# Designing a nanobody against a TfoX N-terminal domain protein

The target, a TfoX N-terminal domain-containing protein from Pseudomonadota: MAAADSFHEYVKELFAGVGPVQIKRMFGGAGGYADGVMFLLLGNETIHIKVDDALKLELREEGSGPFAWTPQGGPRAGETIDLGYWRLPDSALDDPDEAAIWGRKALAVARAKAAGRPKKPARARAVKQKSSATSKTTKKNKR

The starting nanobody: EVQLVESGGGVVQPGGSLRLSCVASRIISSRGTKAWYRQTPGNQRDWLATIVGSRYMNYADSVKGRFTVSRDNAKNTVYLQMNSLRPEDTALYYCRDTPNDYWGQGTLVTVSS

The site had two acidic centres, one at the target's loop residue Glu45 and one at its helical Asp90 and Asp94. Target Phe7, Tyr10 and Leu93 offered hydrophobic surface. The nanobody began with most of its contacts in its CDR1 and CDR2 loops.

All structures and outcomes here were computational predictions, not measurements. Residues are numbered sequentially along each chain, without an antibody scheme. Each variant was built on and compared with the template, meaning the best design so far.

1. Ser30Lys + Gly53Ala changed a serine with no steady contact and a glycine that grazed target Leu93 and Asp94. Predicted binding was weaker. The backbone of Lys30 hydrogen-bonded to target Asp90 and Ala53 rested on target Leu93, but binder Val52 lost Leu93 and binder Arg55 lost Asp94. The added methyl may have displaced its neighbours.

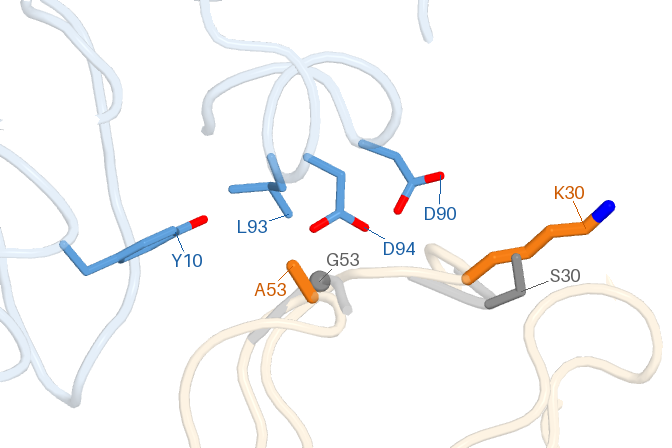
Ser30Lys + Gly53Ala, with old side chains in gray, new ones in orange, and target Tyr10, Asp90, Leu93 and Asp94 in blue. Dashes in these pictures mark polar contacts in a single prediction; the description keeps to bonds found in a majority of the models.

2. Ser30Lys + Pro99Tyr paired the same lysine with a change in CDR3, where proline only brushed target Thr46 and Arg87. Predicted affinity increased, and this became the template. Tyr99 lay against the target's strand residues Thr46, His48 and Arg87 and hydrogen-bonded to its Ile47 backbone, while Lys30 again bonded to target Asp90. The large ring probably covered surface that proline could hardly reach.

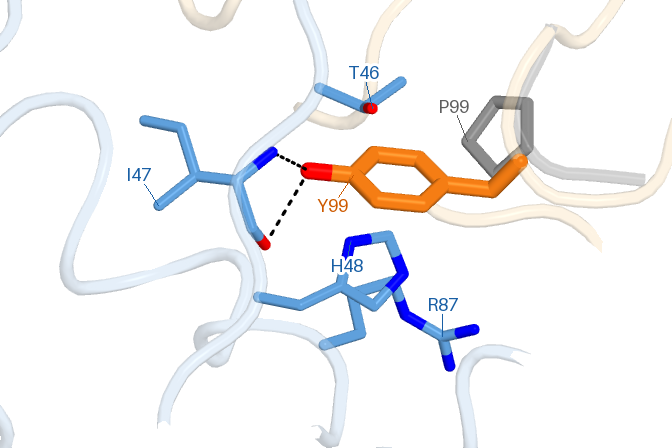
Pro99Tyr beside target Thr46, Ile47, His48 and Arg87.

3. Lys30Ser + Gly53Ser + Tyr99Pro reverted the residues touching target Asp90 and the strands, and put serine near target Leu93. The modelled interaction got weaker. Ser53 hydrogen-bonded to target Tyr10 and the Leu93 backbone, but Pro99 missed target Ile47 and His48, and binder Arg31 lost its salt bridge to target Asp94. The new bonds apparently could not cover the losses.

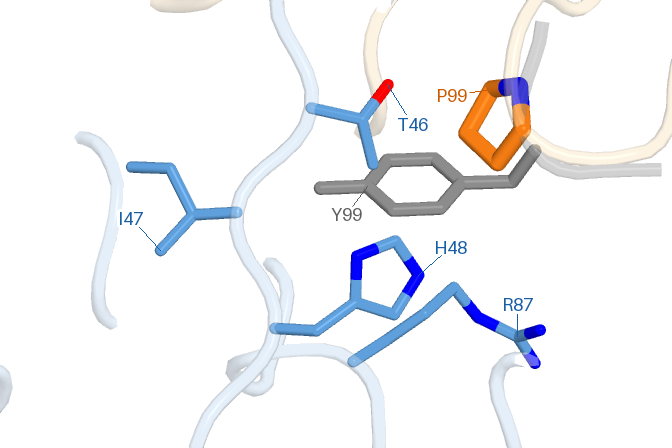
Tyr99Pro with target Thr46, Ile47, His48 and Arg87.

4. Gly53Ala, alone this time, added a methyl where glycine skimmed target Leu93 and Asp94. It was expected to hurt binding. Ala53 again took over binder Val52's contact with Leu93, and binder Thr50 and Asn58 lost hydrogen bonds to target Glu45. Even a small side chain here seemed to shift how CDR2 sat.

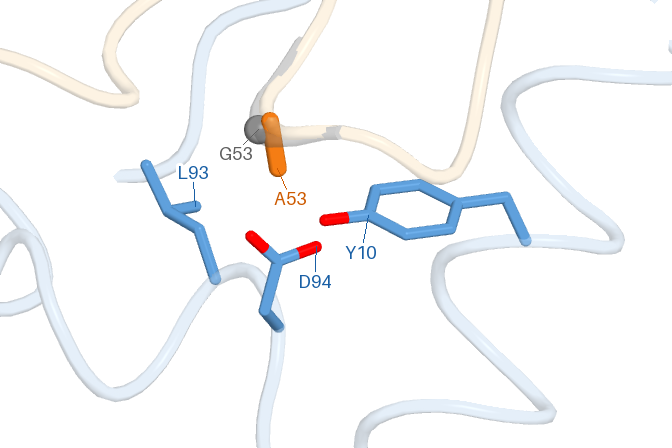
Gly53Ala near target Tyr10, Leu93 and Asp94.

5. Gly32Asp + Thr33Asn + Tyr56His altered a glycine close to target Asp90 and Leu93, a threonine bonded to the target's Glu45 backbone, and a well-connected CDR2 tyrosine. That tyrosine nestled against target Ser6, Phe7, Tyr10 and Glu45, hydrogen-bonding to Ser6, Glu45 and the Phe7 backbone. Predicted binding was much weaker, and the nanobody could not be placed reliably. Charge repulsion near Asp90 and loss of the tyrosine were both plausible causes.

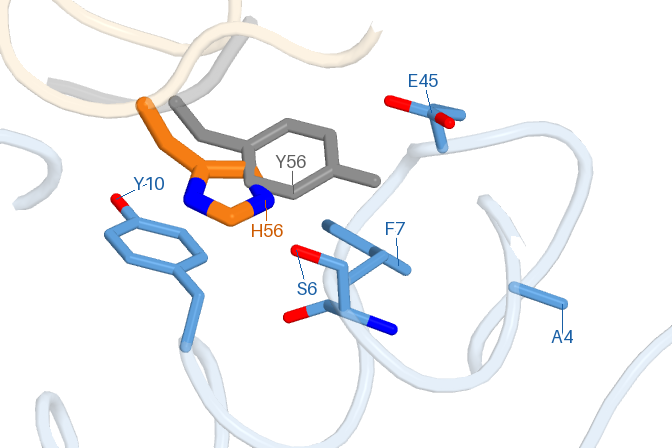
Tyr56His among target Ser6, Phe7, Tyr10 and Glu45.

6. Tyr56Trp enlarged the ring lying against the target's first helix and Glu45. Predicted affinity decreased. Trp56 kept the packing and the bond to target Ser6, but lost the bonds to Glu45 and the Phe7 backbone. Binder Arg31's salt bridge also disappeared. This suggested that tyrosine's hydrogen bonding mattered alongside its aromatic surface.

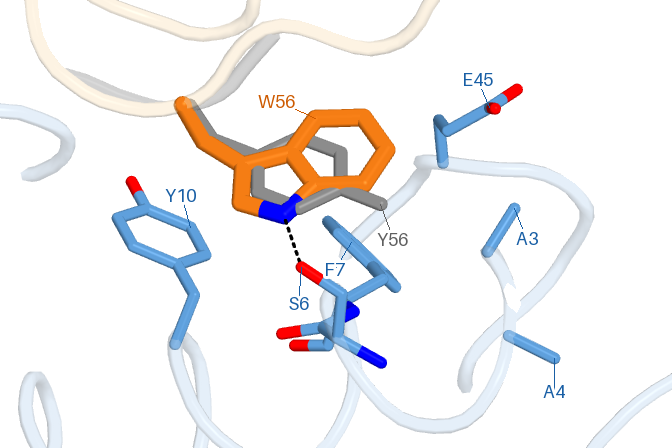
Tyr56Trp with target Ala3, Ser6, Phe7, Tyr10 and Glu45.

7. Ser29Asp + Gly32Tyr replaced a CDR1 serine hydrogen-bonded to target Asp90 and the glycine beside Asp90 and Leu93. The result was a weaker modelled interaction. Tyr32 contacted target Arg87, Asp90 and Leu93 and bonded to the Leu88 backbone. Asp29 formed a salt bridge with target Arg87 but also sat near the negative Asp90. Repulsion, or the loss of glycine's flexibility, may have outweighed the added contacts.

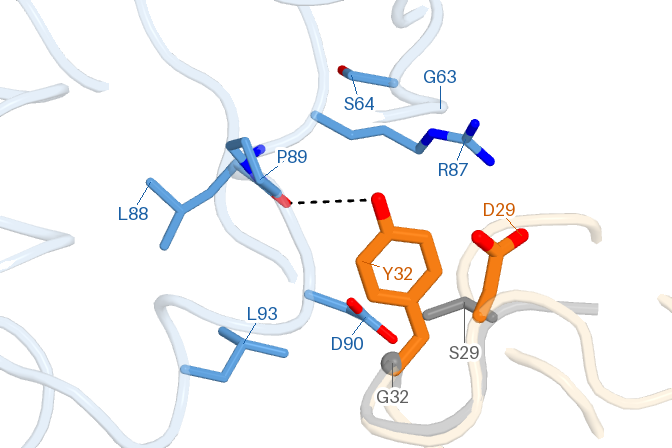
Ser29Asp + Gly32Tyr near target Arg87, Leu88, Asp90 and Leu93.

8. Tyr99Pro removed only the tyrosine spanning target Thr46, Ile47, His48 and Arg87. Predicted binding weakened. Proline retained just the Thr46 contact. Because binder Lys30 stayed in place, this comparison isolated a contribution from Tyr99, probably through its broad packing and its bond to the target backbone.

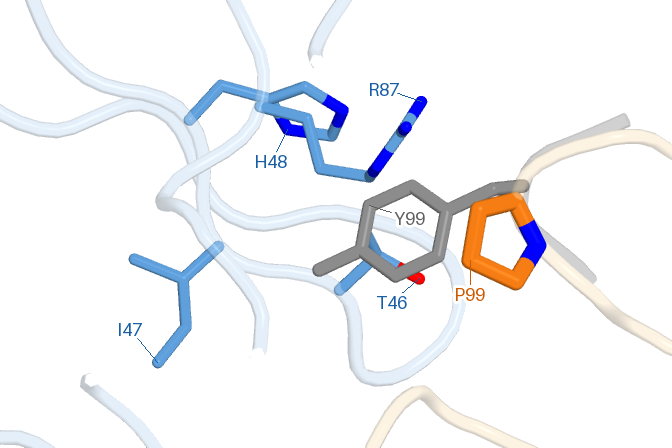
Tyr99Pro facing target Thr46, Ile47, His48 and Arg87.

9. Tyr56Arg put a flexible, positive side chain where the ring had met target Ser6, Phe7, Tyr10 and Glu45. Predicted affinity decreased sharply, and no trustworthy binding arrangement emerged. Despite the nearby glutamate, an opposite charge was apparently no substitute for a fitted ring.

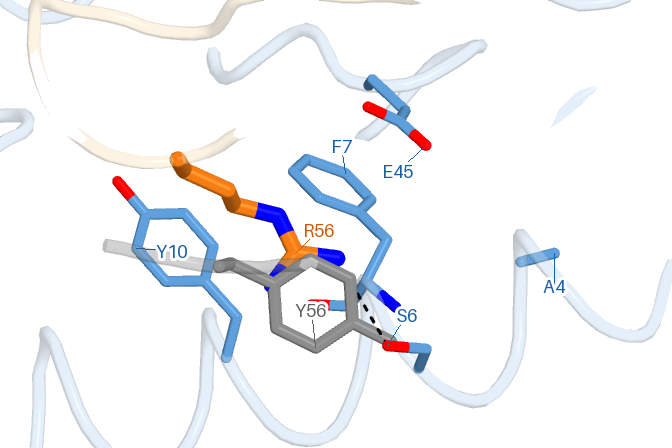
Tyr56Arg beside target Ser6, Phe7, Tyr10 and Glu45.

10. Arg31Lys + Tyr56Phe made two conservative swaps, at an arginine touching target Asp90 and Asp94 and at the tyrosine on the target's first helix. The pair was expected to hurt. Lys31 preserved the salt bridge to Asp94. Phe56 still leaned on target Ser6, Phe7 and Tyr10, but made no hydrogen bonds and lost Glu45. The missing hydroxyl was the likelier cause, though neither mutation was tested alone.

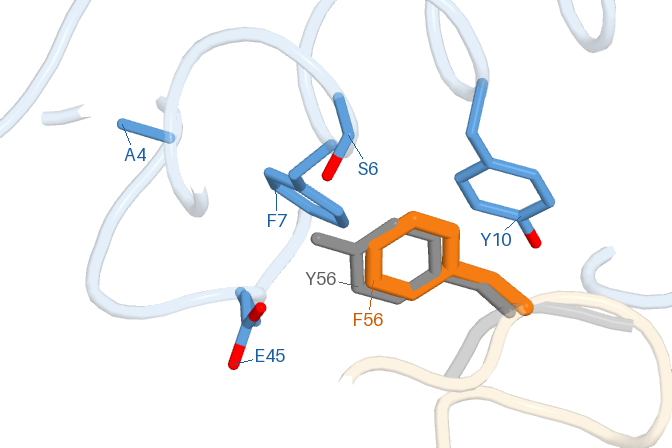
Tyr56Phe among target Ser6, Phe7, Tyr10 and Glu45.

11. Lys30Asn + Tyr56Leu exchanged the lysine whose backbone bonded to target Asp90, along with the same tyrosine. Binding was predicted to be weaker. Asn30 found no lasting partner, and Leu56 touched target Ser6, Phe7 and Tyr10 without hydrogen bonding. Binder Arg31, Thr50 and Val52 also lost contacts. Hydrophobic packing alone again seemed insufficient at position 56.

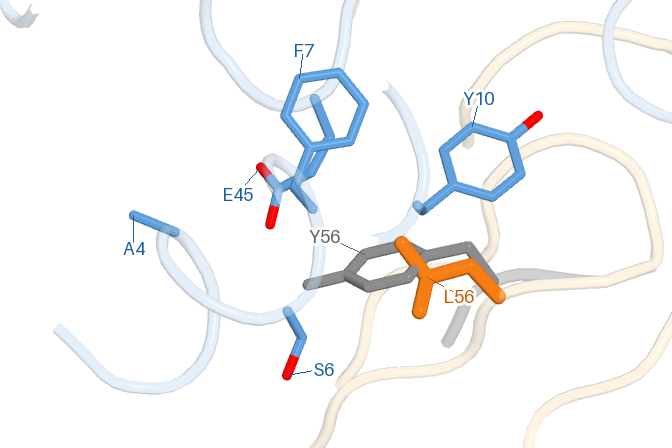
Tyr56Leu with target Ser6, Phe7, Tyr10 and Glu45.

12. Val52Ile + Gly53Trp enlarged a valine seated among target Phe7, Tyr10, Glu45 and Leu93, and the glycine next to it. The modelled interaction got far weaker, leaving no dependable structure to inspect. Crowding was a reasonable guess, since even alanine at position 53 had been unfavourable.

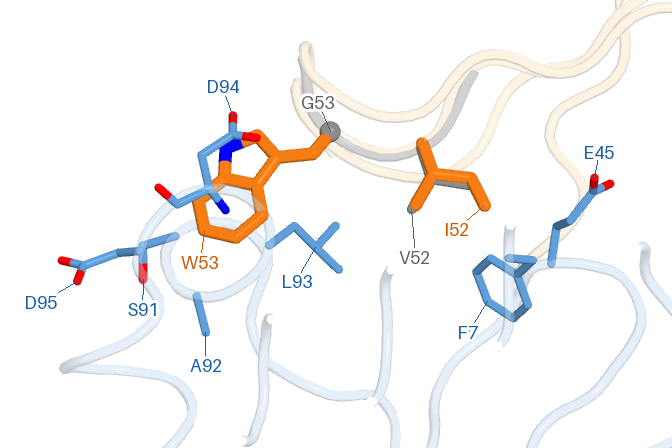
Val52Ile + Gly53Trp laid onto the template's pose, near target Phe7, Glu45, Leu93 and Asp94.

13. Ser54Asn + Tyr56His changed a serine that bonded to target Asp94 through both backbone and side chain, plus the tyrosine linking the target's first helix to Glu45. Predicted affinity fell steeply. Asn54 kept only the backbone bond, and His56 sat against target Ser6, Phe7 and Tyr10 with no hydrogen bonds. Losing polar contacts at two places may explain the size of the drop.

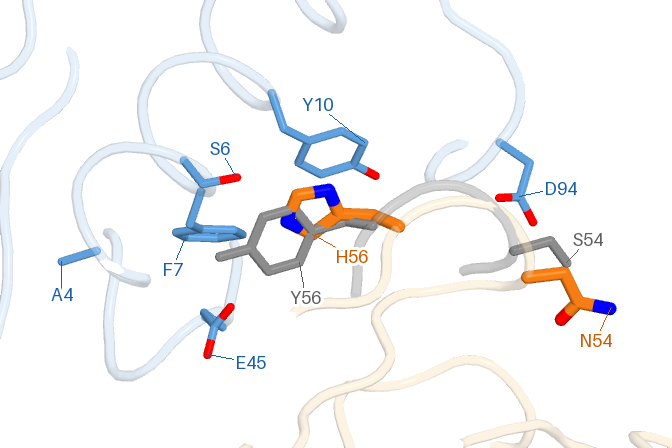
Ser54Asn + Tyr56His with target Ser6, Phe7, Tyr10, Glu45 and Asp94.

14. Gly32Arg + Thr50Ala lengthened the glycine near target Asp90 and Leu93 and trimmed a threonine that touched and hydrogen-bonded to target Glu45. This was expected to hurt badly. The complex was too uncertain to assign contacts. Arginine may have been hard to accommodate, or alanine too small to support Glu45.

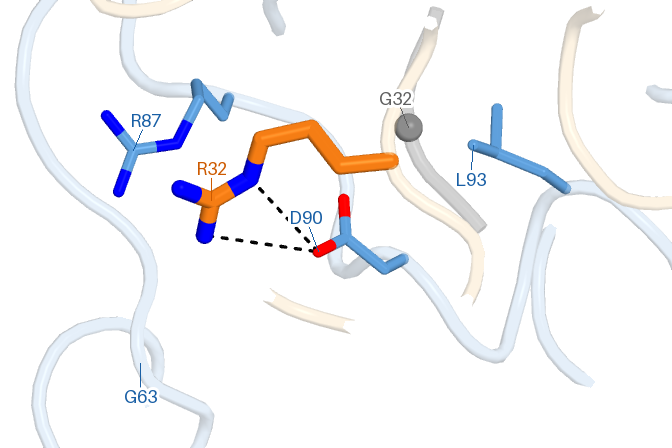
Gly32Arg near target Gly63, Arg87, Asp90 and Leu93.

15. Thr98Met altered a CDR3 residue in only glancing contact with target Asn44 and Thr46. Predicted binding was stronger, and the mutation joined the template. Met98 made equally faint contact. Elsewhere, the backbone of binder Gly32 gained a bond to target Asp90, while binder Thr50 lost its bond to target Glu45 and binder Val52 drew away from Glu45 and Leu93. These contacts did not clearly explain the gain.

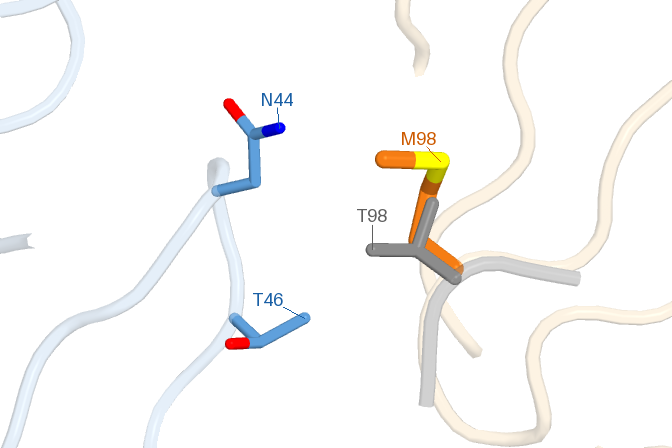
Thr98Met beside target Asn44 and Thr46.

16. Thr50Val + Ser54Lys + Arg55Tyr changed three CDR2 residues: a threonine resting on target Glu45, a serine bonded to target Asp94, and an arginine lying against target Asp94 and Pro96. The modelled interaction got stronger, and all three were kept. Val50 still touched Glu45, Lys54 retained the backbone bond, and both Lys54 and Tyr55 pressed against Asp94. Binder Val52 regained target Glu45 and Leu93, although binder Arg31 lost its salt bridge. Better overall packing was a possible reason, but no single mutation could be credited.

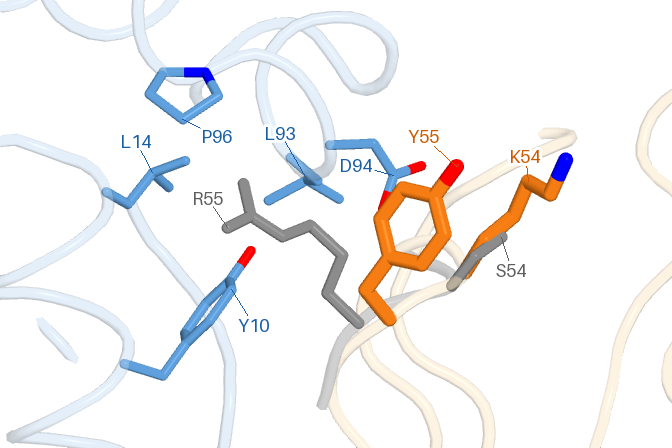
Ser54Lys + Arg55Tyr near target Tyr10, Leu93, Asp94 and Pro96.

The best design carried Ser30Lys + Thr50Val + Ser54Lys + Arg55Tyr + Thr98Met + Pro99Tyr. Its predicted binding was far stronger than the starting nanobody's, and its interface was modelled with confidence.

Its sequence: EVQLVESGGGVVQPGGSLRLSCVASRIISKRGTKAWYRQTPGNQRDWLAVIVGKYYMNYADSVKGRFTVSRDNAKNTVYLQMNSLRPEDTALYYCRDMYNDYWGQGTLVTVSS

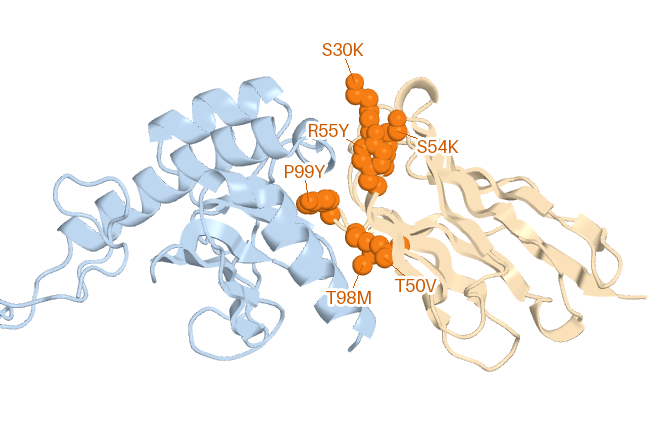
The whole final complex, with the target in pale blue, the binder in pale orange, and side chains that differ from the start as orange spheres.

The predictions favoured a binder anchored by two tyrosines, each combining ring packing with hydrogen bonding. In the final model, Tyr56 lay on target Ser6, Phe7 and Tyr10 and bonded to Ser6 and the Ala3 and Phe7 backbones, though no longer to Glu45. Every variant that replaced it had weaker predicted binding. Tyr99 covered target Thr46, His48 and Arg87 and bonded to the Ile47 backbone.

Around these anchors, the favoured design had compact valines at 50 and 52 against target Glu45, with Val52 also reaching the hydrophobic patch. Small hydroxyl-bearing residues supplied hydrogen bonds, from binder Ser29 to target Arg87 and Asp90 and from binder Thr33 to the Glu45 backbone. The target's Asp90 and Asp94 were also held by backbone bonds from binder Gly32 and Lys54 and by packing from Arg31 and Tyr55, with no salt bridge remaining. Methionine was preferred to threonine at binder position 98, for unclear reasons.

The predictions argued against replacing either tyrosine or adding a side chain at binder Gly53. More tentatively, since those mutations never came alone, they disfavoured replacing binder Gly32 or placing an acidic residue near target Asp90.